Q: How does a nanobody grip a surface where small hydrophobic side chains lie among charged groups and histidines? That is the problem at this site on a GPP34 family phosphoprotein from Mycobacteriaceae.

The target is: MSRRAAETLRGGTCVGTAPASLRSPLSVPPHTDTPKLDPNLDLVCALLWNGDPAVLAHVADDDLDAPADRIVGVIRWMHRTGRIITPVTVGDELLRQVPQVGRSGCGPVTSVLAALREASTRGVCPEAARDLACAVVARSLRRRIETASVAMQSAAWAQPEADLAPMVAQIAVSVADCAHRLAVLRGEADG

The starting nanobody is: QVQLVESGGGVVQAGGSLRLSCAASGSSFVAIRMAWYRQAPGNVRRLVAAISIVSRLENYEDSVRGRFTISRDNAENTVSLQMNSLKPEDTAIYYCNVLFIDLSTLPLEKSWGQGTQVTVSS

Predicted structure:
């Protein structure tokens, strides 16, 4: 059952719940950066509440930060296998697939379940799933370029000559794949 | 220049199975995404299934989801389409498509196979 915010009066635009902001007891200078945007958890939220999981054919696990990547991976698998996607069923599947105890001690499942709980309460409109997938992949594209530039600058004088061209080729492929997936999500390419 | 060689088409009874294969070859290229499209008589060519070579993401047309599986074979730049529970409406020419980077020029390019006929008789 969906608990999303009431439908907006502005042509179907969704209104989500803003994250809480932190302020000191004494007045804080005017430029207060309140982190209100988390496209990863917003996408998870939309998908938990009947957003179209078909968008996940174009969102890779490494477009996402941990622990959202694990949640999206499970949702993608559940969609492929015809399972019903809800906060409870996703949580149950995460418990089944993710190591919990013994081998890792304080297991990664606890941080993944905490993220799932946070995502489920973010008040994101399910119809926003495609736009949020676009935001996730667009951010991923920029991150891949940023990471590549650092890696290439470091490698130019530190890596053997024979490794340089293969590294650049691998970077080009990663960036091109990500850009293509974004174009498909935006309806600019056939997917 | 990238060339695609398709195989595996043919005639099969409804409910049967076929496996299509497509191999991309050429010099100085890297495949990013390989896909199968199909074109029935009087219709436009439509996507059936695609796989990202890099991210391994799979995408399927709704009508084939659960029946068809696209996969990367052990051979480099080769993909297969396993088609199970075939129906007469699956009858079409199936085309392989590759999205690739030409390492000499770096823009994204596409290449198409010649097509292979799949006929499902009732």
């Amino acid at each position: 059952m969906s608990r999303r915010a009431a439908e907006t009066l502005r042509g179907g635009t969704c209104v989500g719940t803003a994250p809480a902001s932190l302020r000191s007891p004494l007045s804080v200078p005017p430029h207060t950066d309140t982190p209100k945007l988390d496209p990863n958890l917003d996408l998870v939220c939309a998908l938990l509440w009947n957003g179209d999981p078909a968008v996940l054919a174009h969102v890779a696990d490494d477009d996402l930060d941990a622990p959202a990547d694990r949640i999206v991976g499970v949702i993608r698998w559940m969609h492929r296998t015809g399972r019903i996607i809800t906060p409870v069923t996703v949580g149950d599947e995460l418990l089944r697939q993710v190591p919990q105890v013994g081998r890792s001690g304080c297991g990664p499942v606890t941080s993944v379940l905490a993220a799932l709980r946070e995502a489920s309460t973010r008040g994101v409109c399910p119809e926003a799933a495609r736009d949020l997938a676009c935001a996730v992949v667009a951010r991923s594209l920029r991150r891949r370029i940023e990471t590549a530039s650092v890696a290439m600058q470091s490698a130019a004088w530190a890596q053997p000559e024979a490794d340089l061209a293969p590294m650049v080729a691998q970077i080009a492929v990663s960036v091109a794949d990500c850009a293509h997936r974004l174009a498909v999500l935006r309806g600019e390419a056939d997917g | 220049q990238v060339q695609l060689v398709e195989s595996g088409g043919g005639v099969v009874q409804a409910g049967g199975s076929l496996r299509l294969s497509c191999a991309a070859s050429g010099s100085s290229f890297v495949a990013i995404r390989m896909a199968w499209y199909r074109q029935a008589p009087g219709n436009v060519r439509r996507l059936v299934a695609a796989i990202s070579i890099v991210s391994r993401l799979e995408n399927y047309e709704d009508s084939v989801r659960g029946r068809f599986t696209i996969s990367r074979d052990n051979a480099e730049n080769t993909v297969s389409l396993q088609m199970n529970s075939l129906k007469p409406e699956d009858t079409a020419i199936y085309y392989c498509n590759v999205l690739f980077i030409d390492l000499s020029t770096l823009p994204l390019e596409k290449s198409w196979g010649q097509g292979t006929q799949v006929t499902v008789s009732s």

A: It has to cover nonpolar patches while finding partners for the polar groups it buries. All structures and outcomes here are computed, not measured, with binding judged from models of the complex. Numbering is sequential along each chain, not by an antibody scheme. Each round builds on, and is compared with, the best design so far, called the reference.

Q: What does S52G+L57I+L103F do to the binder?

A: It is expected to make a much weaker binder. In the starting CDR2, S52 hydrogen-bonds to target D177 and L57 rests on target residues A57 to A60 and R76, while L103 in CDR3 only grazes target A169. The mutant cannot be placed reliably, so no single mutation can be blamed.

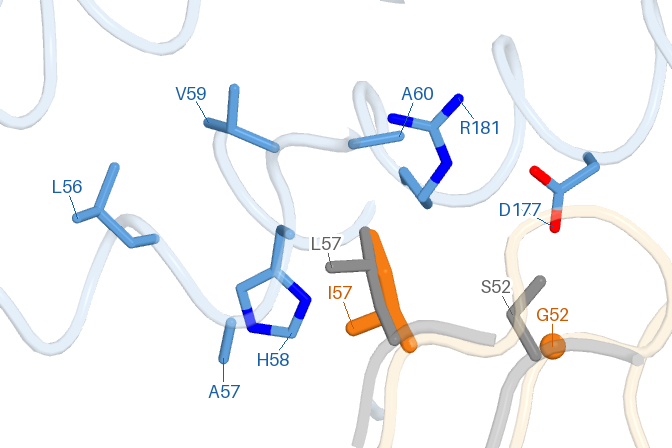
L57I and S52G near target A57 to A60 and D177, with old side chains gray, new ones orange and target residues blue. The close-ups each come from a single predicted structure, whose polar contacts are dashed; some don't hold up in repeat predictions, and the text doesn't count them.

Q: And S52Y alone?

A: This is expected to be a stronger binder, and it becomes the reference. Tyrosine gives up serine's bond to target D177 but lies against D177, H180 and R181 and hydrogen-bonds to H180. Binder S55 now bonds to D177 through both backbone and side chain. The ring's broad contact probably helps outweigh some packing lost by binder Y37 and V54.

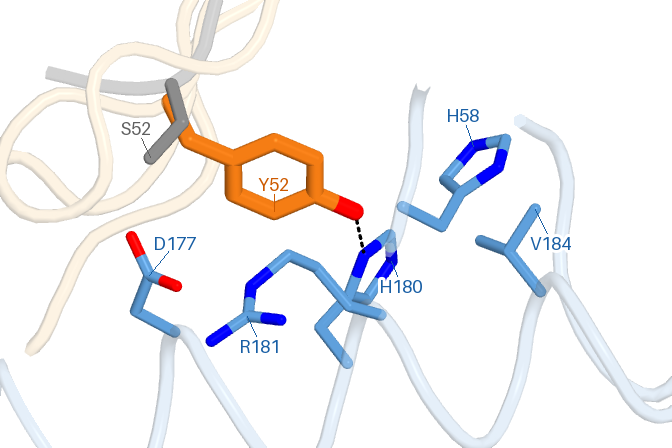
S52Y with target H58, D177, H180 and R181.

Q: What about I53F+S55L+L57H, all in CDR2?

A: A far weaker binder is predicted. Position 53 goes from brushing target D177 to having no steady contact. L55 reaches target A60 and R181 but loses the bonds to D177, and H57 keeps only target A57 of leucine's partners. Binder Y52 also slips off target D177 and R181, suggesting that the whole loop sits less well.

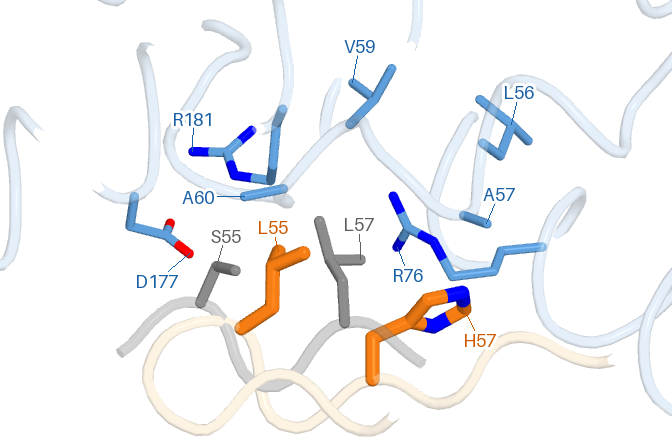
L57H and S55L with target A57, V59, A60, D177 and R181.

Q: How does V30L+I32V in CDR1 fare?

A: It is expected to bind more strongly, and both mutations are kept. The longer L30 holds target V173 and adds A169, while the shorter V32 leaves V173 but stays on A176 and D177. Binder V54 gains contact with target S174 and a backbone hydrogen bond to D177, and binder Y52 reaches target H58. Redistributing hydrophobic bulk may fit the helix better, though neither mutation is tested alone.

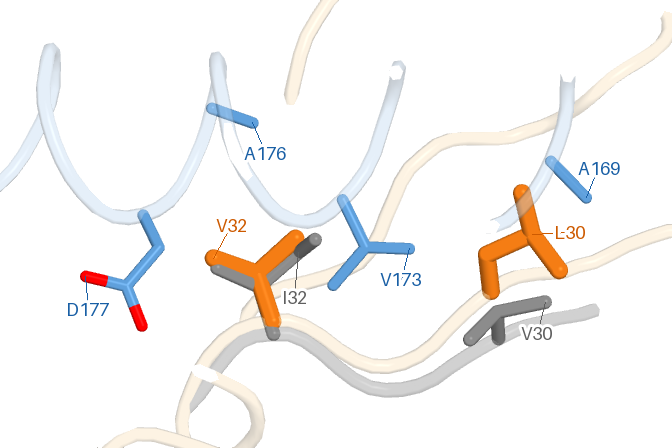
I32V and V30L with target A169, V173, A176 and D177.

Q: What comes of R33Q+I101L+P107K?

A: The models point to a stronger binder, so this is the new reference. In CDR1, R33 lies against target H180, whereas Q33 hydrogen-bonds to the backbone of G191, the target's last residue. In CDR3, L101 retains target A172 but drops V173 and A176, and position 107 has no steady contact before or after. The new bond is a plausible contributor, but the three effects cannot be separated.

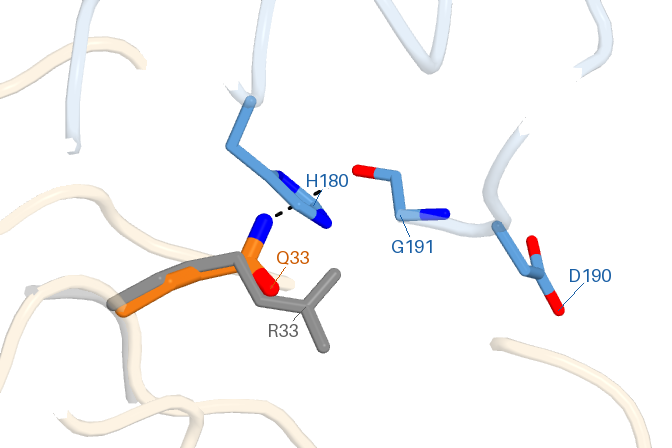
R33Q with target H180, D190 and G191.

Q: What happens with N59H in CDR2?

A: It is expected to be a weaker binder and is set aside. N59 touches target A57 and H58 and hydrogen-bonds to the G191 backbone. Histidine touches all three but lacks the bond, which suggests that contact alone does not replace the amide's polar link.

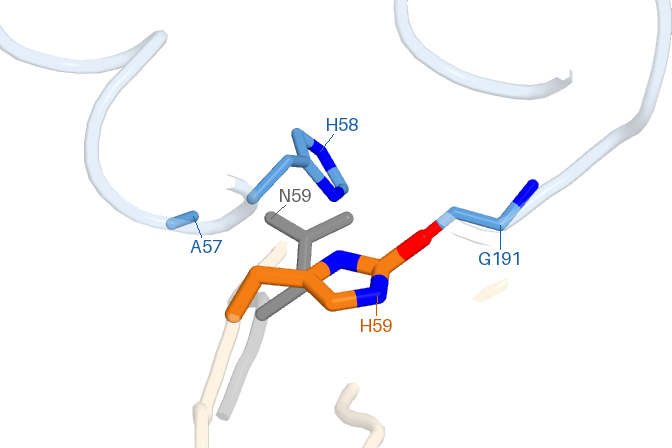
N59H with target A57, H58 and G191.

Q: And L30E+Y52R+L57I?

A: Predicted binding is weaker, so the reference stands. E30 keeps target V173 but loses A169. R52 forms a salt bridge with target D177 and still bonds to H180, yet it leaves H58 and brings positive charge close to R181. I57 holds target A57 to A60 but loses R181. Repulsion and lost packing may offset the salt bridge.

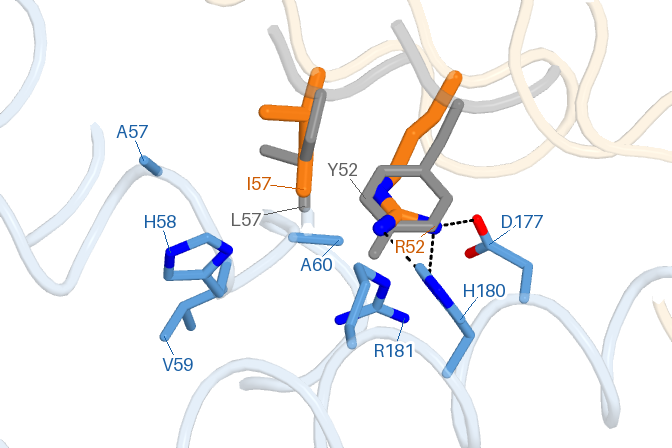
L57I and Y52R with target A57 to A60, D177, H180 and R181.

Q: Where does A31V+Y52W+L99V lead?

A: To a binder expected to be weaker. Position 31 still only skims target V173, V99 meets target H180 as leucine does, and W52 keeps all of tyrosine's partners, including the bond to H180. Binder N59 loses target H58, while binder S55 gains target R181. These small shifts do not clearly explain the result.

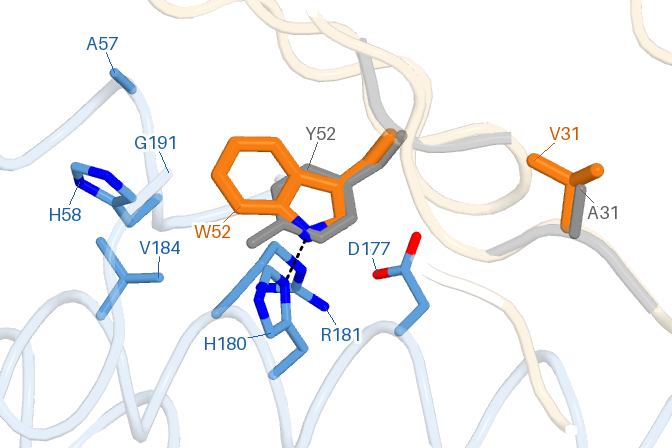
Y52W and A31V, with target H58, D177, H180 and R181 drawn.

Q: What does N59T give?

A: A weaker binder, by prediction. Threonine hardly reaches target A57, H58 or G191, and the bonds to the G191 backbone from binder positions 59 and 33 both disappear. Taken with histidine, this suggests that asparagine has a reach and bonding geometry that neither replacement matches.

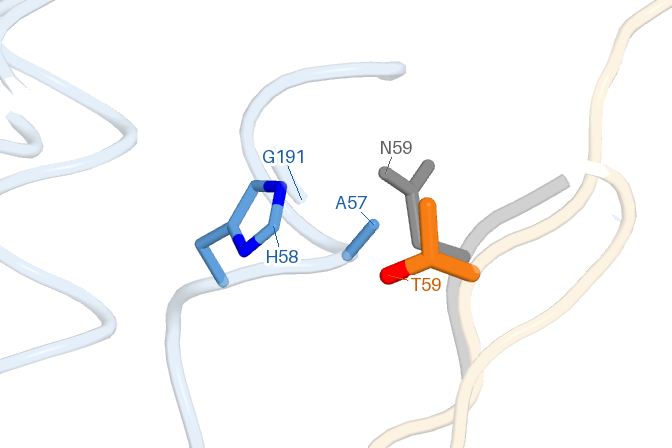
N59T with target A57, H58 and G191.

Q: How about L30D+S55D?

A: That design is expected to be a much weaker binder. D30 stays on target V173 but loses A169. D55 touches target A60 and forms a salt bridge with R181, but it forfeits the bonds to D177 and sits near the negative charges of D62 and D177. Binder Q33 and V54 lose contacts too. An acid probably suits this acidic neighborhood poorly.

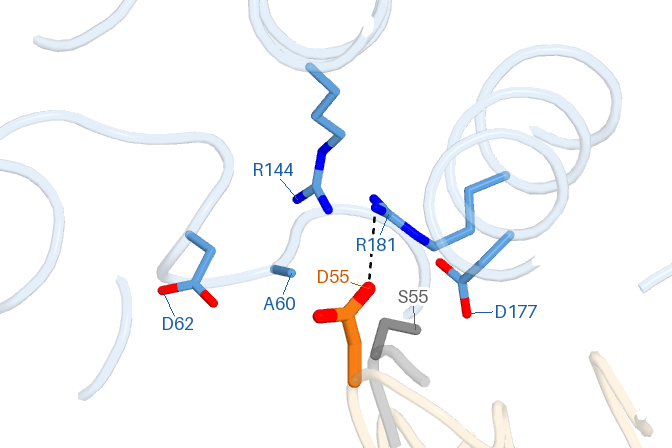
S55D with target A60, D62, D177 and R181.

Q: What is the effect of I53Q+L57F?

A: Much weaker binding is expected. In the reference, I53 only brushes target D177, while L57 covers target A57 to A60 and R181. A rigid ring may fit there less well than leucine, but no dependable structure emerges to check that.

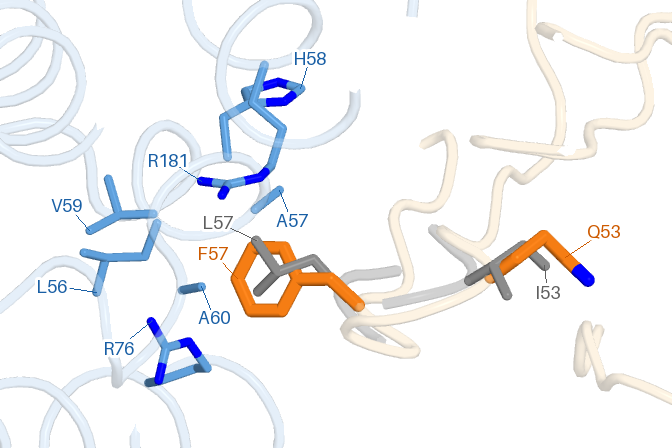
L57F and I53Q with target A57 to A60, R76 and R181.

Q: And S55Y+E58D?

A: This too is predicted to be a far weaker binder. Binder E58 scarcely meets target A57, whereas S55 bonds to target D177, so the bulky tyrosine is the likelier cause. The mutant's placement is too uncertain to confirm it.

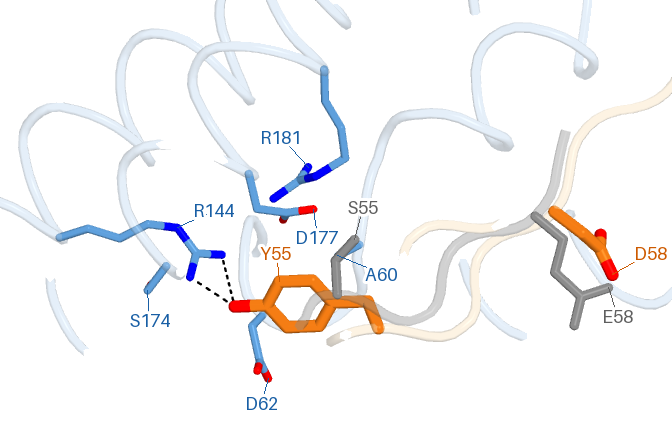
S55Y and E58D with target A60, D62, D177 and R181.

Q: How does V32N+A50L turn out?

A: It is expected to bind far more weakly. The polar N32 keeps target D177 but loses the nonpolar A176. In CDR2, L50 presses on target G191, which alanine only grazes, while binder Q33 and L47 lose their hold on that residue. Binder Y52 also leaves target D177. Crowding at the target's chain end may be part of the cost.

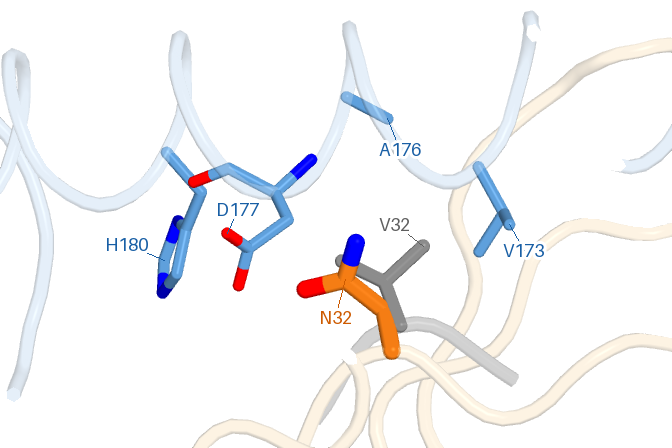
V32N with target V173, A176, D177 and H180.

Q: What follows from A31V+Y52L?

A: The prediction is a much weaker binder. Position 31 remains at the fringe of target V173. L52 keeps target D177 and R181 but loses H58 and H180, and binder Q33 switches its bond from target G191 to H180. Leucine has neither a ring nor a polar group, which probably matters here.

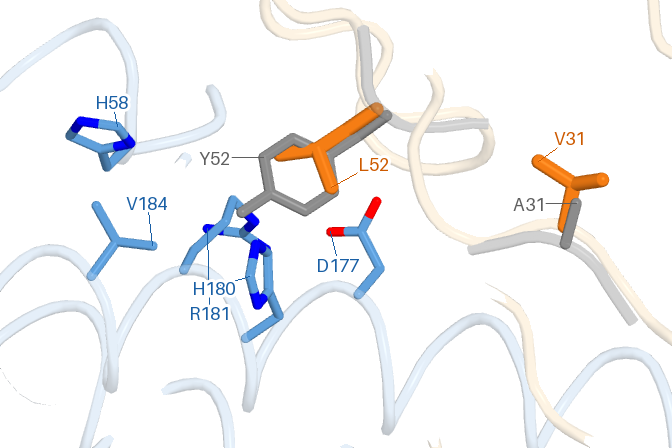
Y52L and A31V, with target H58, D177, H180 and R181 drawn.

Q: And Y52N+S55R?

A: It is expected to be a much weaker binder. The mutations remove the ring that lies against target H180 and R181 and the hydroxyl that bonds to target D177. Losing both is a plausible cause, but the model is too uncertain to show what the replacements do.

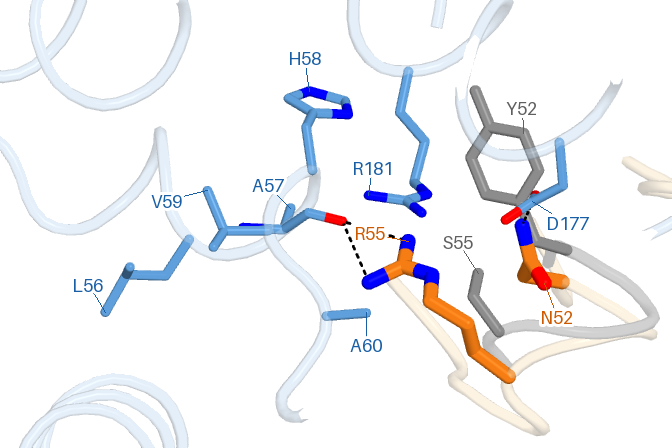
S55R and Y52N with target A57 to A60, D177 and R181.

Q: Which design comes out best overall?

A: The one carrying V30L+I32V+R33Q+S52Y+I101L+P107K. It is expected to be a much stronger binder than the start, and its interface is predicted with confidence.

Its sequence is: QVQLVESGGGVVQAGGSLRLSCAASGSSFLAVQMAWYRQAPGNVRRLVAAIYIVSRLENYEDSVRGRFTISRDNAENTVSLQMNSLKPEDTAIYYCNVLFLDLSTLKLEKSWGQGTQVTVSS

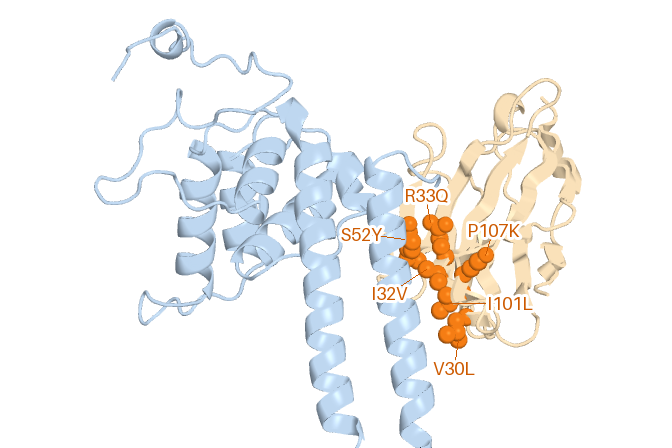
The whole final complex, with the target pale blue, the binder pale orange and side chains that differ from the start as orange spheres.

Q: So what does this target want from a binder?

A: The predictions favor an interface centered on CDR2. Tyrosine at 52 spans target H58, D177, H180 and R181 and bonds to H180. A small serine at 55 bonds to target D177, with binder V54 packed alongside. Leucine at 57 covers the target's A57 to A60 stretch, and asparagine at 59 bonds to the target's G191 backbone, as does binder Q33.

Around that center, they favor aliphatic side chains at binder positions 30, 32, 99, 101 and 108, along the target helix from A169 to H180. Binder Y37, L47 and K110 hold target D190 and G191.

They disfavor replacing N59 with histidine or threonine. With less certainty, because the mutations come in groups, they also argue against acids at binder position 30, asparagine at 32, extra bulk at 50, large or charged residues at 55, and giving up Y52 or L57. Target D177 and R181 lie close together, so a charge that attracts one risks repelling the other, and the models prefer neutral hydrogen-bonding groups there.